Reading a nanobody interface, substitution by substitution

The target is a phosphohydrolase from Mycobacteriales, possibly one domain of the full protein. The site is mostly helical and mixes hydrophobic side chains with charged ones.

Target sequence: MRLVFDVSTPVIANHTVRSYLFARELAAAKGMRYDDEVVFLTCLLHDLGVTEHGAGSQRFEVDGADAAQRFLLSRGVAEERIRTVWEGIALHTSLGLAERFGAEQAVTFFGISLDIDGRERGLLSGEFVERVLQAWPRHDLGYAIADLIARDVAADPRKAPPFTFPALVHGSGITFEDVVANSGWGDRPVTP

Starting binder, a nanobody of 121 residues: EVQLVESGGGLVQPGGSLRLSCAASGRTFDDYTMGWFRQAPGKGRELVASIRIIIDLPYYPDSVEGRFTISRDNAKRMVYLQMNSLRAEDTAVYYCAARGLLSKPEEYEYWGQGTQVTVSS

Computed backbone of the complex, before any changes:
């Protein structure tokens, strides 16, 4: 796991650790049972796709999931556990999907989501959150990670397929109407 | 793989303190969760503290929380157990153990030889 700290800036590395700590606490508040090691691996590895180590030509969630899979295969981790980690990483920005795949994917999503957008912060004590932030400072994560994603997309537009989170962050202007208009089928809007 | 060597056991009075040390050798020290277990005569081994090395994250069962503290020194590859307010029921052989990324949380793969702690008036 030293890999995560070797290839990640402090802003990203700290985010992965806070995500795990928040995931555990949210799971406890929700009375969920889960494999703690799988959640640990999923949280810490989940943003490899925004590092030089893990970046490729796919949306960062998938590049990150593939990088985590390669790492865990090299360490002899069982295939079922790797699949769970891959799903948790690939889906970690997909509200409404991650929690349908299993407890570990759901718990991971809850922790990551809280650290990004504050979702369900009210389930945690203010004292606990303050201790986590003191140990693992944010370094303006929200803006820092948005800048990283946008730069990667600007350098390689294949990393922002339409209607994905990277495309939203980059501010790509494509709409579903644009997709229909450029489809070549000649479909026409329904007259109101 | 990792080799573990405990030290610091001995005889102590009730209410006293003792610090156990575990020297770890191995290339991937950071990838381990390290634990202290104890085994009293006629009983099974029980976890008394663990620490996830890479993020310095301790865990304590309810029976020892507040009295025992686990810590690490990465430069020396050492794990410590500080035991305060010792009671007769803490008398046991204490083992240092390690588990890697491949193991479930309850499955420790590497074990030291143990060090005796005796709490007696």
């Amino acid at each position: 796991m030293r890999l995560v700290f070797d290839v990640s800036t402090p802003v990203i590395a700290n985010h992965t650790v806070r995500s795990y700590l928040f995931a555990r606490e949210l799971a406890a508040a929700k009375g969920m049972r889960y494999d703690d090691e799988v959640v640990f691996l999923t949280c810490l590895l989940h943003d490899l796709g925004v590092t030089e180590h893990g970046a490729g030509s796919q949306r960062f969630e998938v590049d990150g999931a593939d990088a985590a899979q390669r790492f865990l295969l090299s360490r002899g981790v069982a295939e079922e556990r790797i699949r769970t980690v891959w799903e948790g990483i690939a889906l970690h920005t997909s509200l409404g999907l991650a929690e349908r795949f299993g407890a570990e994917q759901a718990v991971t999503f809850f922790g990551i989501s809280l650290d990004i957008d504050g979702r369900e912060r009210g389930l945690l004590s203010g004292e606990f959150v303050e201790r986590v932030l003191q140990a693992w400072p944010r370094h303006d994560l929200g803006y820092a990670i948005a800048d990283l994603i946008a730069r990667d997309v600007a350098a390689d537009p294949r990393k922002a397929p339409p209607f994905t989170f990277p495309a939203l962050v980059h501010g790509s202007g494509i709409t579903f109407e644009d997709v229909v208009a450029n489809s070549g089928w000649g479909d026409r809007p329904v007259t109101p | 793989e990792v080799q573990l060597v405990e030290s610091g056991g001995g005889l102590v009075q009730p209410g006293g303190s003792l610090r156990l040390s575990c020297a770890a050798s191995g290339r991937t020290f950071d990838d381990y969760t390290m634990g202290w277990f104890r085994q009293a005569p006629g009983k099974g081994r029980e976890l008394v503290a663990s620490i996830r090395i890479i993020i310095d994250l301790p865990y304590y069962p309810d029976s020892v929380e507040g009295r025992f503290t686990i810590s690490r020194d990465n430069a020396k590859r050492m794990v410590y157990l500080q035991m305060n307010s010792l009671r007769a029921e803490d008398t046991a052989v204490y083992y240092c153990a390690a588990r890697g990324l491949l193991s479930k949380p309850e499955e420790y793969e590497y074990w030291g030889q143990g060090t005796q702690v005796t709490v007696s008036s």

Residues are numbered sequentially along each chain, not by an antibody scheme. Structures are computed rather than measured, and every verdict on binding is a prediction drawn from a modelled interface.

At the start, the binder's CDR1 pairs Asp30 and Asp31 with target Arg2 and Arg75. Its CDR2 presents Arg52, Ile54, Ile55 and Leu57, and its CDR3 adds Arg99, Leu101 and Leu102. All substitutions are in the binder.

What happens when Ile55Tyr and Leu102Glu are made together?

Result: Predicted binding is far weaker. Ile55 had nestled among target Phe5, Val17, Tyr20, Phe40 and Trp136, and Leu102 against target Arg75, Gly76 and Val77. The variant cannot be placed reliably. A bulky ring may crowd the first patch, or a charge may suit the second poorly.

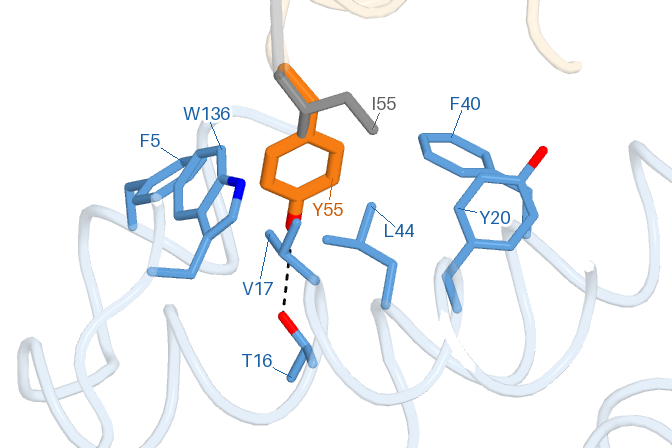
Ile55Tyr, with the old side chain gray, the new one orange, and target residues including Phe5, Tyr20 and Trp136 blue. Dashes in these pictures mark polar contacts in a single prediction; the text counts only contacts that most of the models share.

How does Arg52Ile, exchanging charge for a branched hydrocarbon, fare?

Result: It ranks far worse. Arginine had formed salt bridges with target Asp36 and Glu37 while leaning on Phe40. Isoleucine offers those acids no partner, which probably explains why no convincing complex emerges.

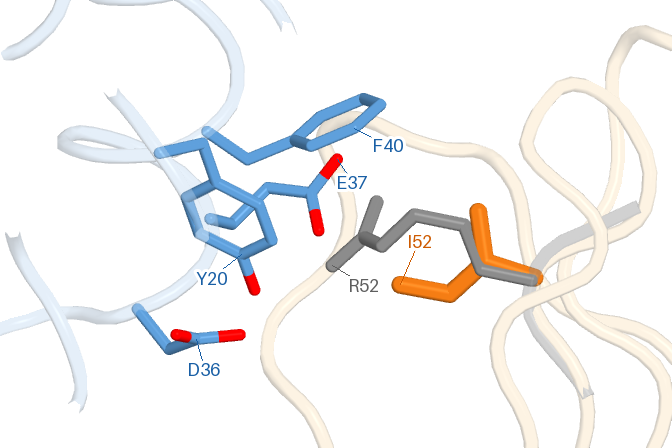
Arg52Ile laid onto the earlier pose, beside target Asp36, Glu37 and Phe40.

What about shortening two CDR3 side chains with Leu101Val and Glu106Asp?

Result: The pair is computed to be favorable and is carried forward. Leu101 lay against target Met1 and Phe71; valine instead meets target Leu41 and makes a backbone hydrogen bond to Arg81. Binder Ile54 loses touch with target Met1 and Arg2. Position 106 has no lasting contact before or after, so valine looks the likelier cause, though neither substitution is tested alone.

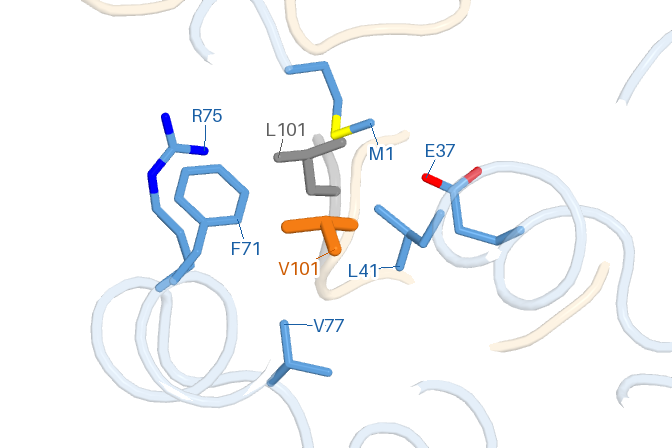
Leu101Val among target Met1, Leu41 and Phe71.

Where do Ile54Pro and Ile55Trp take the design?

Result: The modelled interaction gets much weaker. The isoleucines had covered target Phe5, Val17, Tyr20, Phe40 and Trp136, and now the binder's placement is uncertain. Proline may distort the loop, tryptophan may be too large, or both.

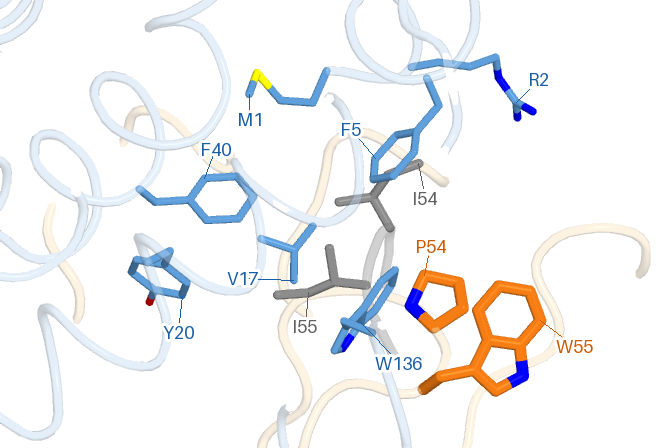
Ile54Pro and Ile55Trp laid onto the earlier pose, near target Phe5, Tyr20 and Phe40.

And Gly100Tyr with Pro105Lys?

Result: This variant ranks worse. Gly100 only grazed target Glu37, and tyrosine only grazes Arg75. Pro105 brushed target Asp35 and Arg81, while lysine finds no steady partner. Binder Val101 and Leu102 gain contacts with target Phe40 and Leu41, respectively, but Val101 loses its hydrogen bond to target Arg81. Replacing glycine and proline plausibly alters the loop's shape.

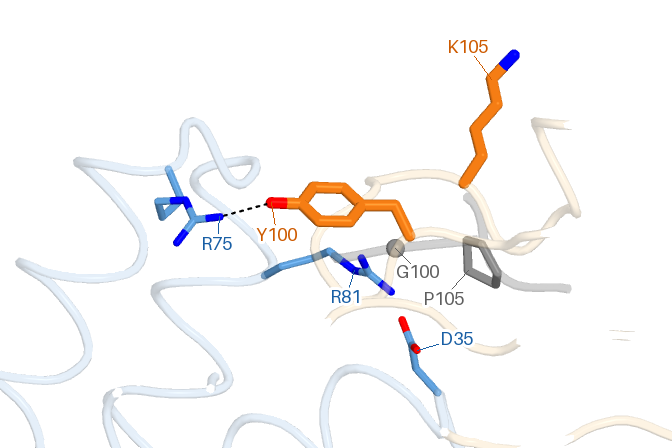
Gly100Tyr and Pro105Lys with target Asp35, Arg75 and Arg81.

Does moving a side-chain branch, as Ile54Leu does, matter?

Result: Predicted binding is stronger, and leucine stays. Where isoleucine reached only target Phe5, leucine also reaches Met1, Arg2 and Phe40. The two are the same size, so the gain probably comes from shape, with leucine branching farther from the backbone.

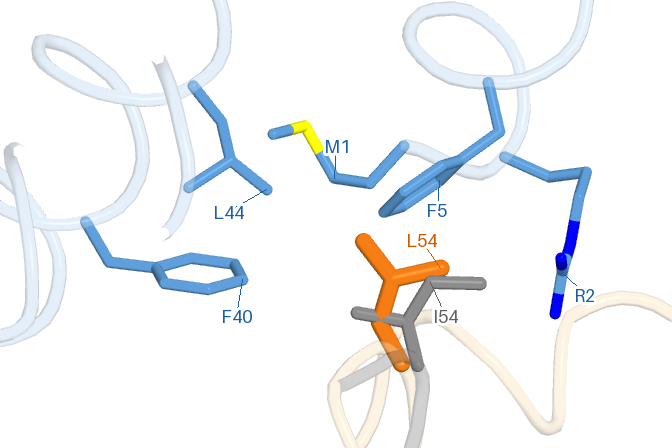
Ile54Leu beside target Met1, Arg2, Phe5 and Phe40.

What does a ring do there, in Leu54His?

Result: It is expected to hurt badly. Leucine's fit against target Met1, Arg2, Phe5 and Phe40 gives way to no dependable arrangement. A flat, polar ring seems ill matched to this largely greasy patch.

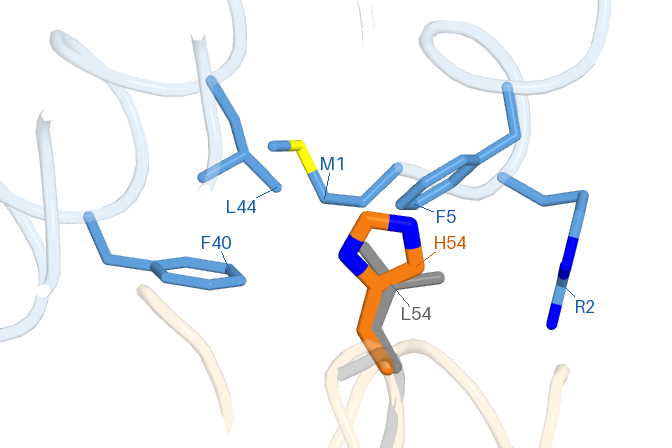
Leu54His laid onto the earlier pose, near target Met1, Phe5 and Phe40.

How about leucine two positions earlier, with Arg52Leu?

Result: The variant ranks far below the best design so far. Arginine had engaged target Asp36, Glu37 and Phe40; with leucine, the model settles on no clear pose. Leucine could suit the phenyl ring but, like isoleucine, cannot form salt bridges.

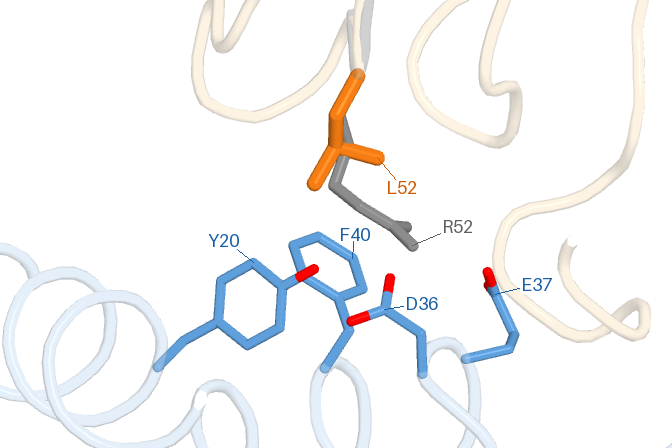
Arg52Leu laid onto the earlier pose, facing target Asp36, Glu37 and Phe40.

What follows from combining Arg52Lys and Leu102Tyr?

Result: The modelled interaction gets stronger, and both are kept. Lysine retains arginine's partners and adds target Tyr20. Leu102 touched only target Gly76 and Val77, whereas tyrosine spreads across Met1, Leu41, Phe71, Leu72, Arg75 and Val77 and hydrogen bonds to the Met1 backbone. Neighboring contacts shift too, and binder Asp31 loses its salt bridge to target Arg75. The broad ring with its polar tip is an attractive explanation, but this pair cannot establish it.

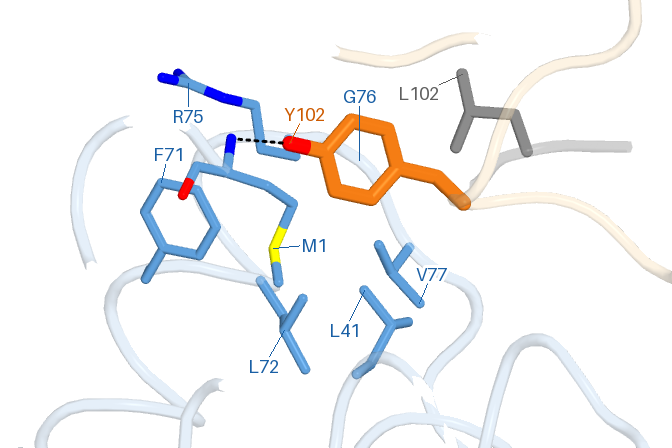
Leu102Tyr among target Met1, Leu41, Phe71, Leu72 and Arg75.

With target Arg2 nearby, what does Leu54Glu do?

Result: It is computed to be strongly unfavorable. Glutamate still touches target Met1 and Phe5, but replaces packing against Arg2 with a hydrogen bond to its backbone, forming no salt bridge. Binder Pro105 also loses contact with target Glu37. Burying an unpaired charge probably costs more than the hydrogen bond returns.

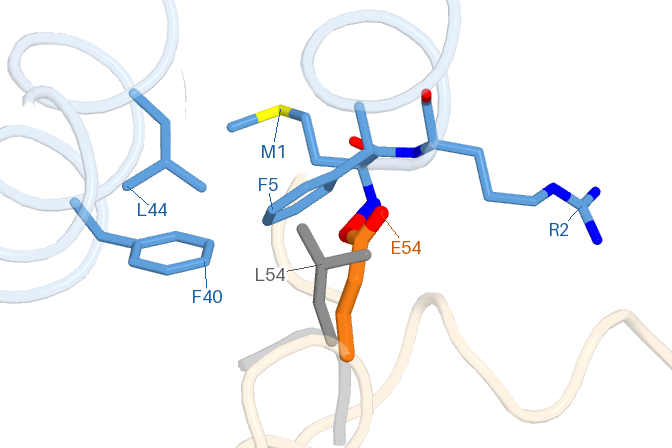
Leu54Glu beside target Met1, Arg2 and Phe5.

What if Lys52Leu is paired with Ser103Asp?

Result: Predicted binding is much weaker. Lys52 had bridged target Asp36 and Glu37, and Ser103 had a backbone hydrogen bond to target Arg81. No trustworthy pose remains. The lost positive charge fits the earlier pattern, while aspartate's share is unknown.

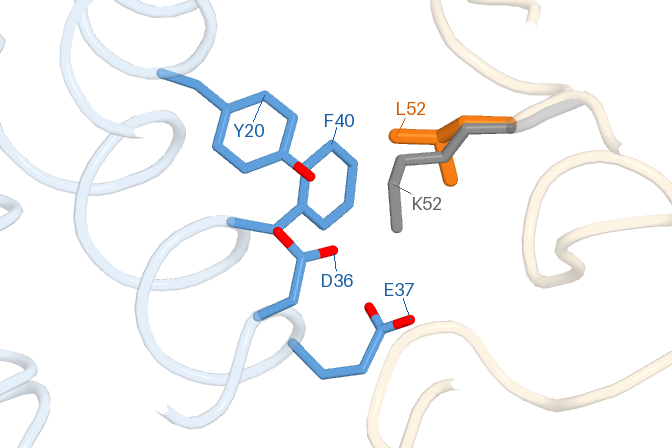
Lys52Leu laid onto the earlier pose, near target Tyr20, Asp36 and Glu37.

How do Lys52Gly and Tyr102Leu compare with the best design so far?

Result: They rank far worse. Glycine has no side chain to offer target Asp36 and Glu37, leucine lacks tyrosine's hydroxyl for the target Met1 backbone, and the complex is poorly defined. Earlier designs held their pose with Leu102, so glycine is the stronger suspect.

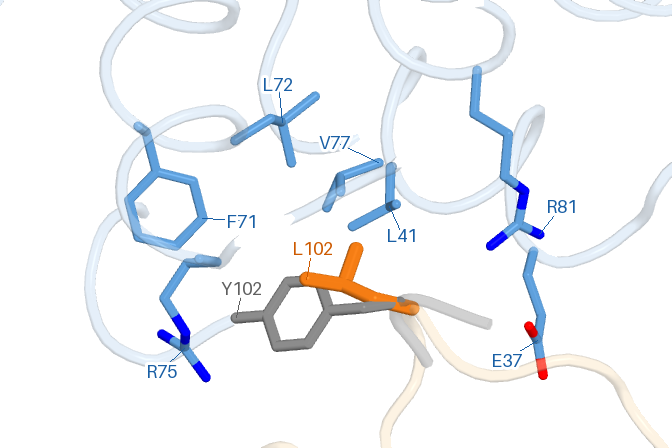
Tyr102Leu with target Leu41, Phe71, Arg75 and Val77.

What does a flexible chain offer in Tyr102Met alone?

Result: The modelled interaction gets weaker. Methionine keeps target Met1, Phe71, Arg75 and Val77, but misses Leu41, Leu72 and the hydrogen bond to Met1. Gains including a backbone hydrogen bond to target Arg81 and the restored salt bridge from binder Asp31 apparently fall short. Tyrosine seems to fill this spot more completely.

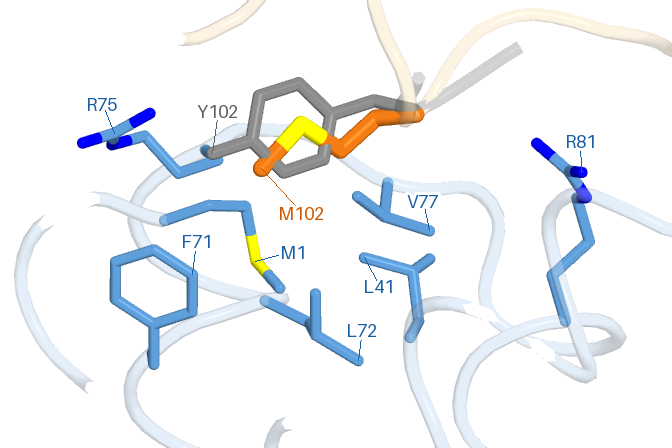
Tyr102Met among target Met1, Leu41, Phe71 and Arg81.

What should we expect from Leu54Met with Ile55Lys?

Result: The pair is expected to hurt greatly. Leu54 had rested on target Met1, Arg2 and Phe5, and Ile55 on target Val17, Tyr20, Phe40 and Trp136. The variant finds no reliable placement. Lysine's charge in that hydrophobic pocket is a likely cause, although methionine may contribute.

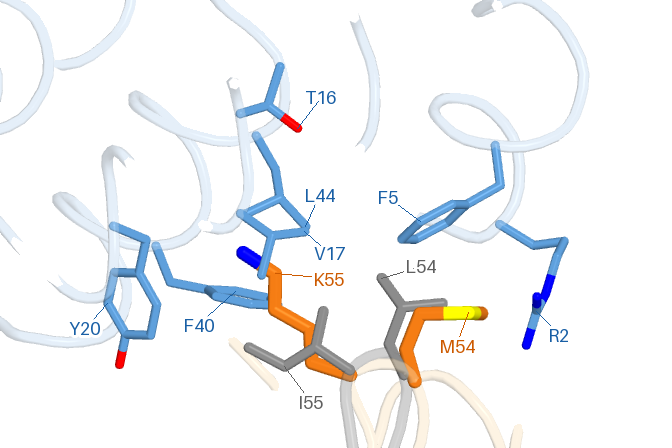
Leu54Met and Ile55Lys laid onto the earlier pose, near target Phe5, Val17 and Phe40.

And if Ile55Val trims away a single carbon?

Result: Predicted binding is about the same, and Ile55 is retained. Valine keeps target Val17 and Phe40 but loses Tyr20 and Trp136. Binder Leu57 picks up target Tyr20 and Arg24, which may compensate.

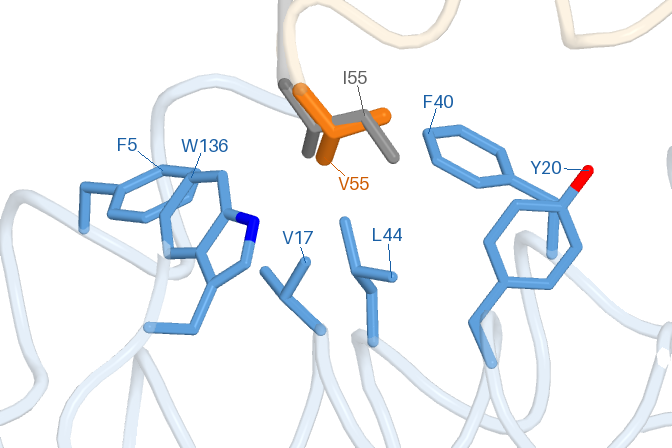
Ile55Val beside target Val17, Tyr20, Phe40 and Trp136.

What happens when Lys52Arg restores the original residue?

Result: It ranks better and is kept. Arginine preserves lysine's contacts with target Tyr20, Asp36, Glu37 and Phe40 and adds a hydrogen bond to Tyr20, plausibly because its broad charged group can serve more partners. Binder Val101 regains target Leu41. This design differs from the one that introduced Leu54 only by Leu102Tyr and outranks it, so tyrosine can now take credit for the earlier paired gain.

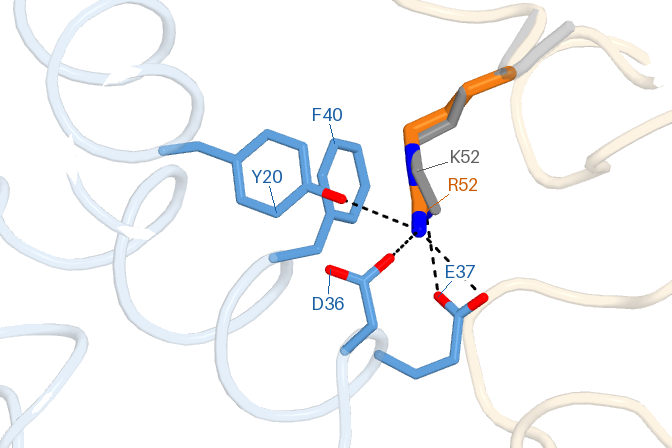
Lys52Arg with target Tyr20, Asp36, Glu37 and Phe40.

This variant is the best overall. It carries Ile54Leu, Leu101Val, Leu102Tyr and Glu106Asp, has a confidently modelled interface, and ranks far better than the start.

Final sequence: EVQLVESGGGLVQPGGSLRLSCAASGRTFDDYTMGWFRQAPGKGRELVASIRILIDLPYYPDSVEGRFTISRDNAKRMVYLQMNSLRAEDTAVYYCAARGVYSKPDEYEYWGQGTQVTVSS

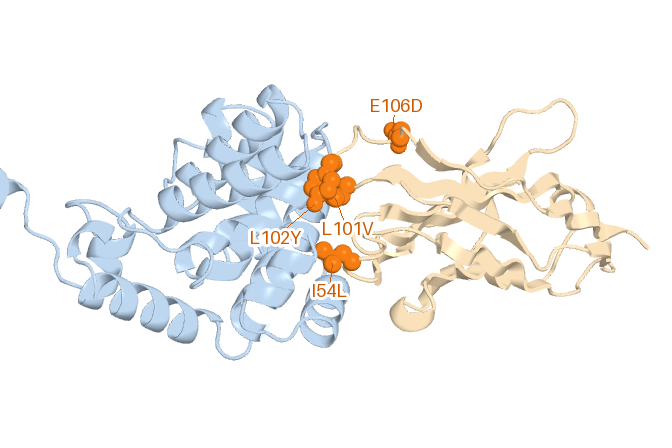
The final complex, with the target pale blue, the binder pale orange, and side chains that differ from the start as orange spheres.

So what does this target want from a binder? The predictions favor a positive charge at binder position 52, facing target Asp36 and Glu37, with arginine ahead of lysine. They favor medium aliphatic side chains on the hydrophobic patch around target Phe5 and Phe40: leucine at binder position 54, and isoleucine or valine at 55. At 102 they favor tyrosine, which spans the surface around target Leu41 and Phe71 and reaches the Met1 backbone. Binder Val101 and Asp106 are supported only as a pair. Binder Asp30, Asp31 and Arg99 supply polar contacts but are never varied.

The predictions argue against removing the charge at 52, placing histidine or glutamate at 54, and giving up the ring at 102. Large or charged residues at 55, and replacement of Gly100 and Pro105, also look risky, though that evidence comes only from paired substitutions.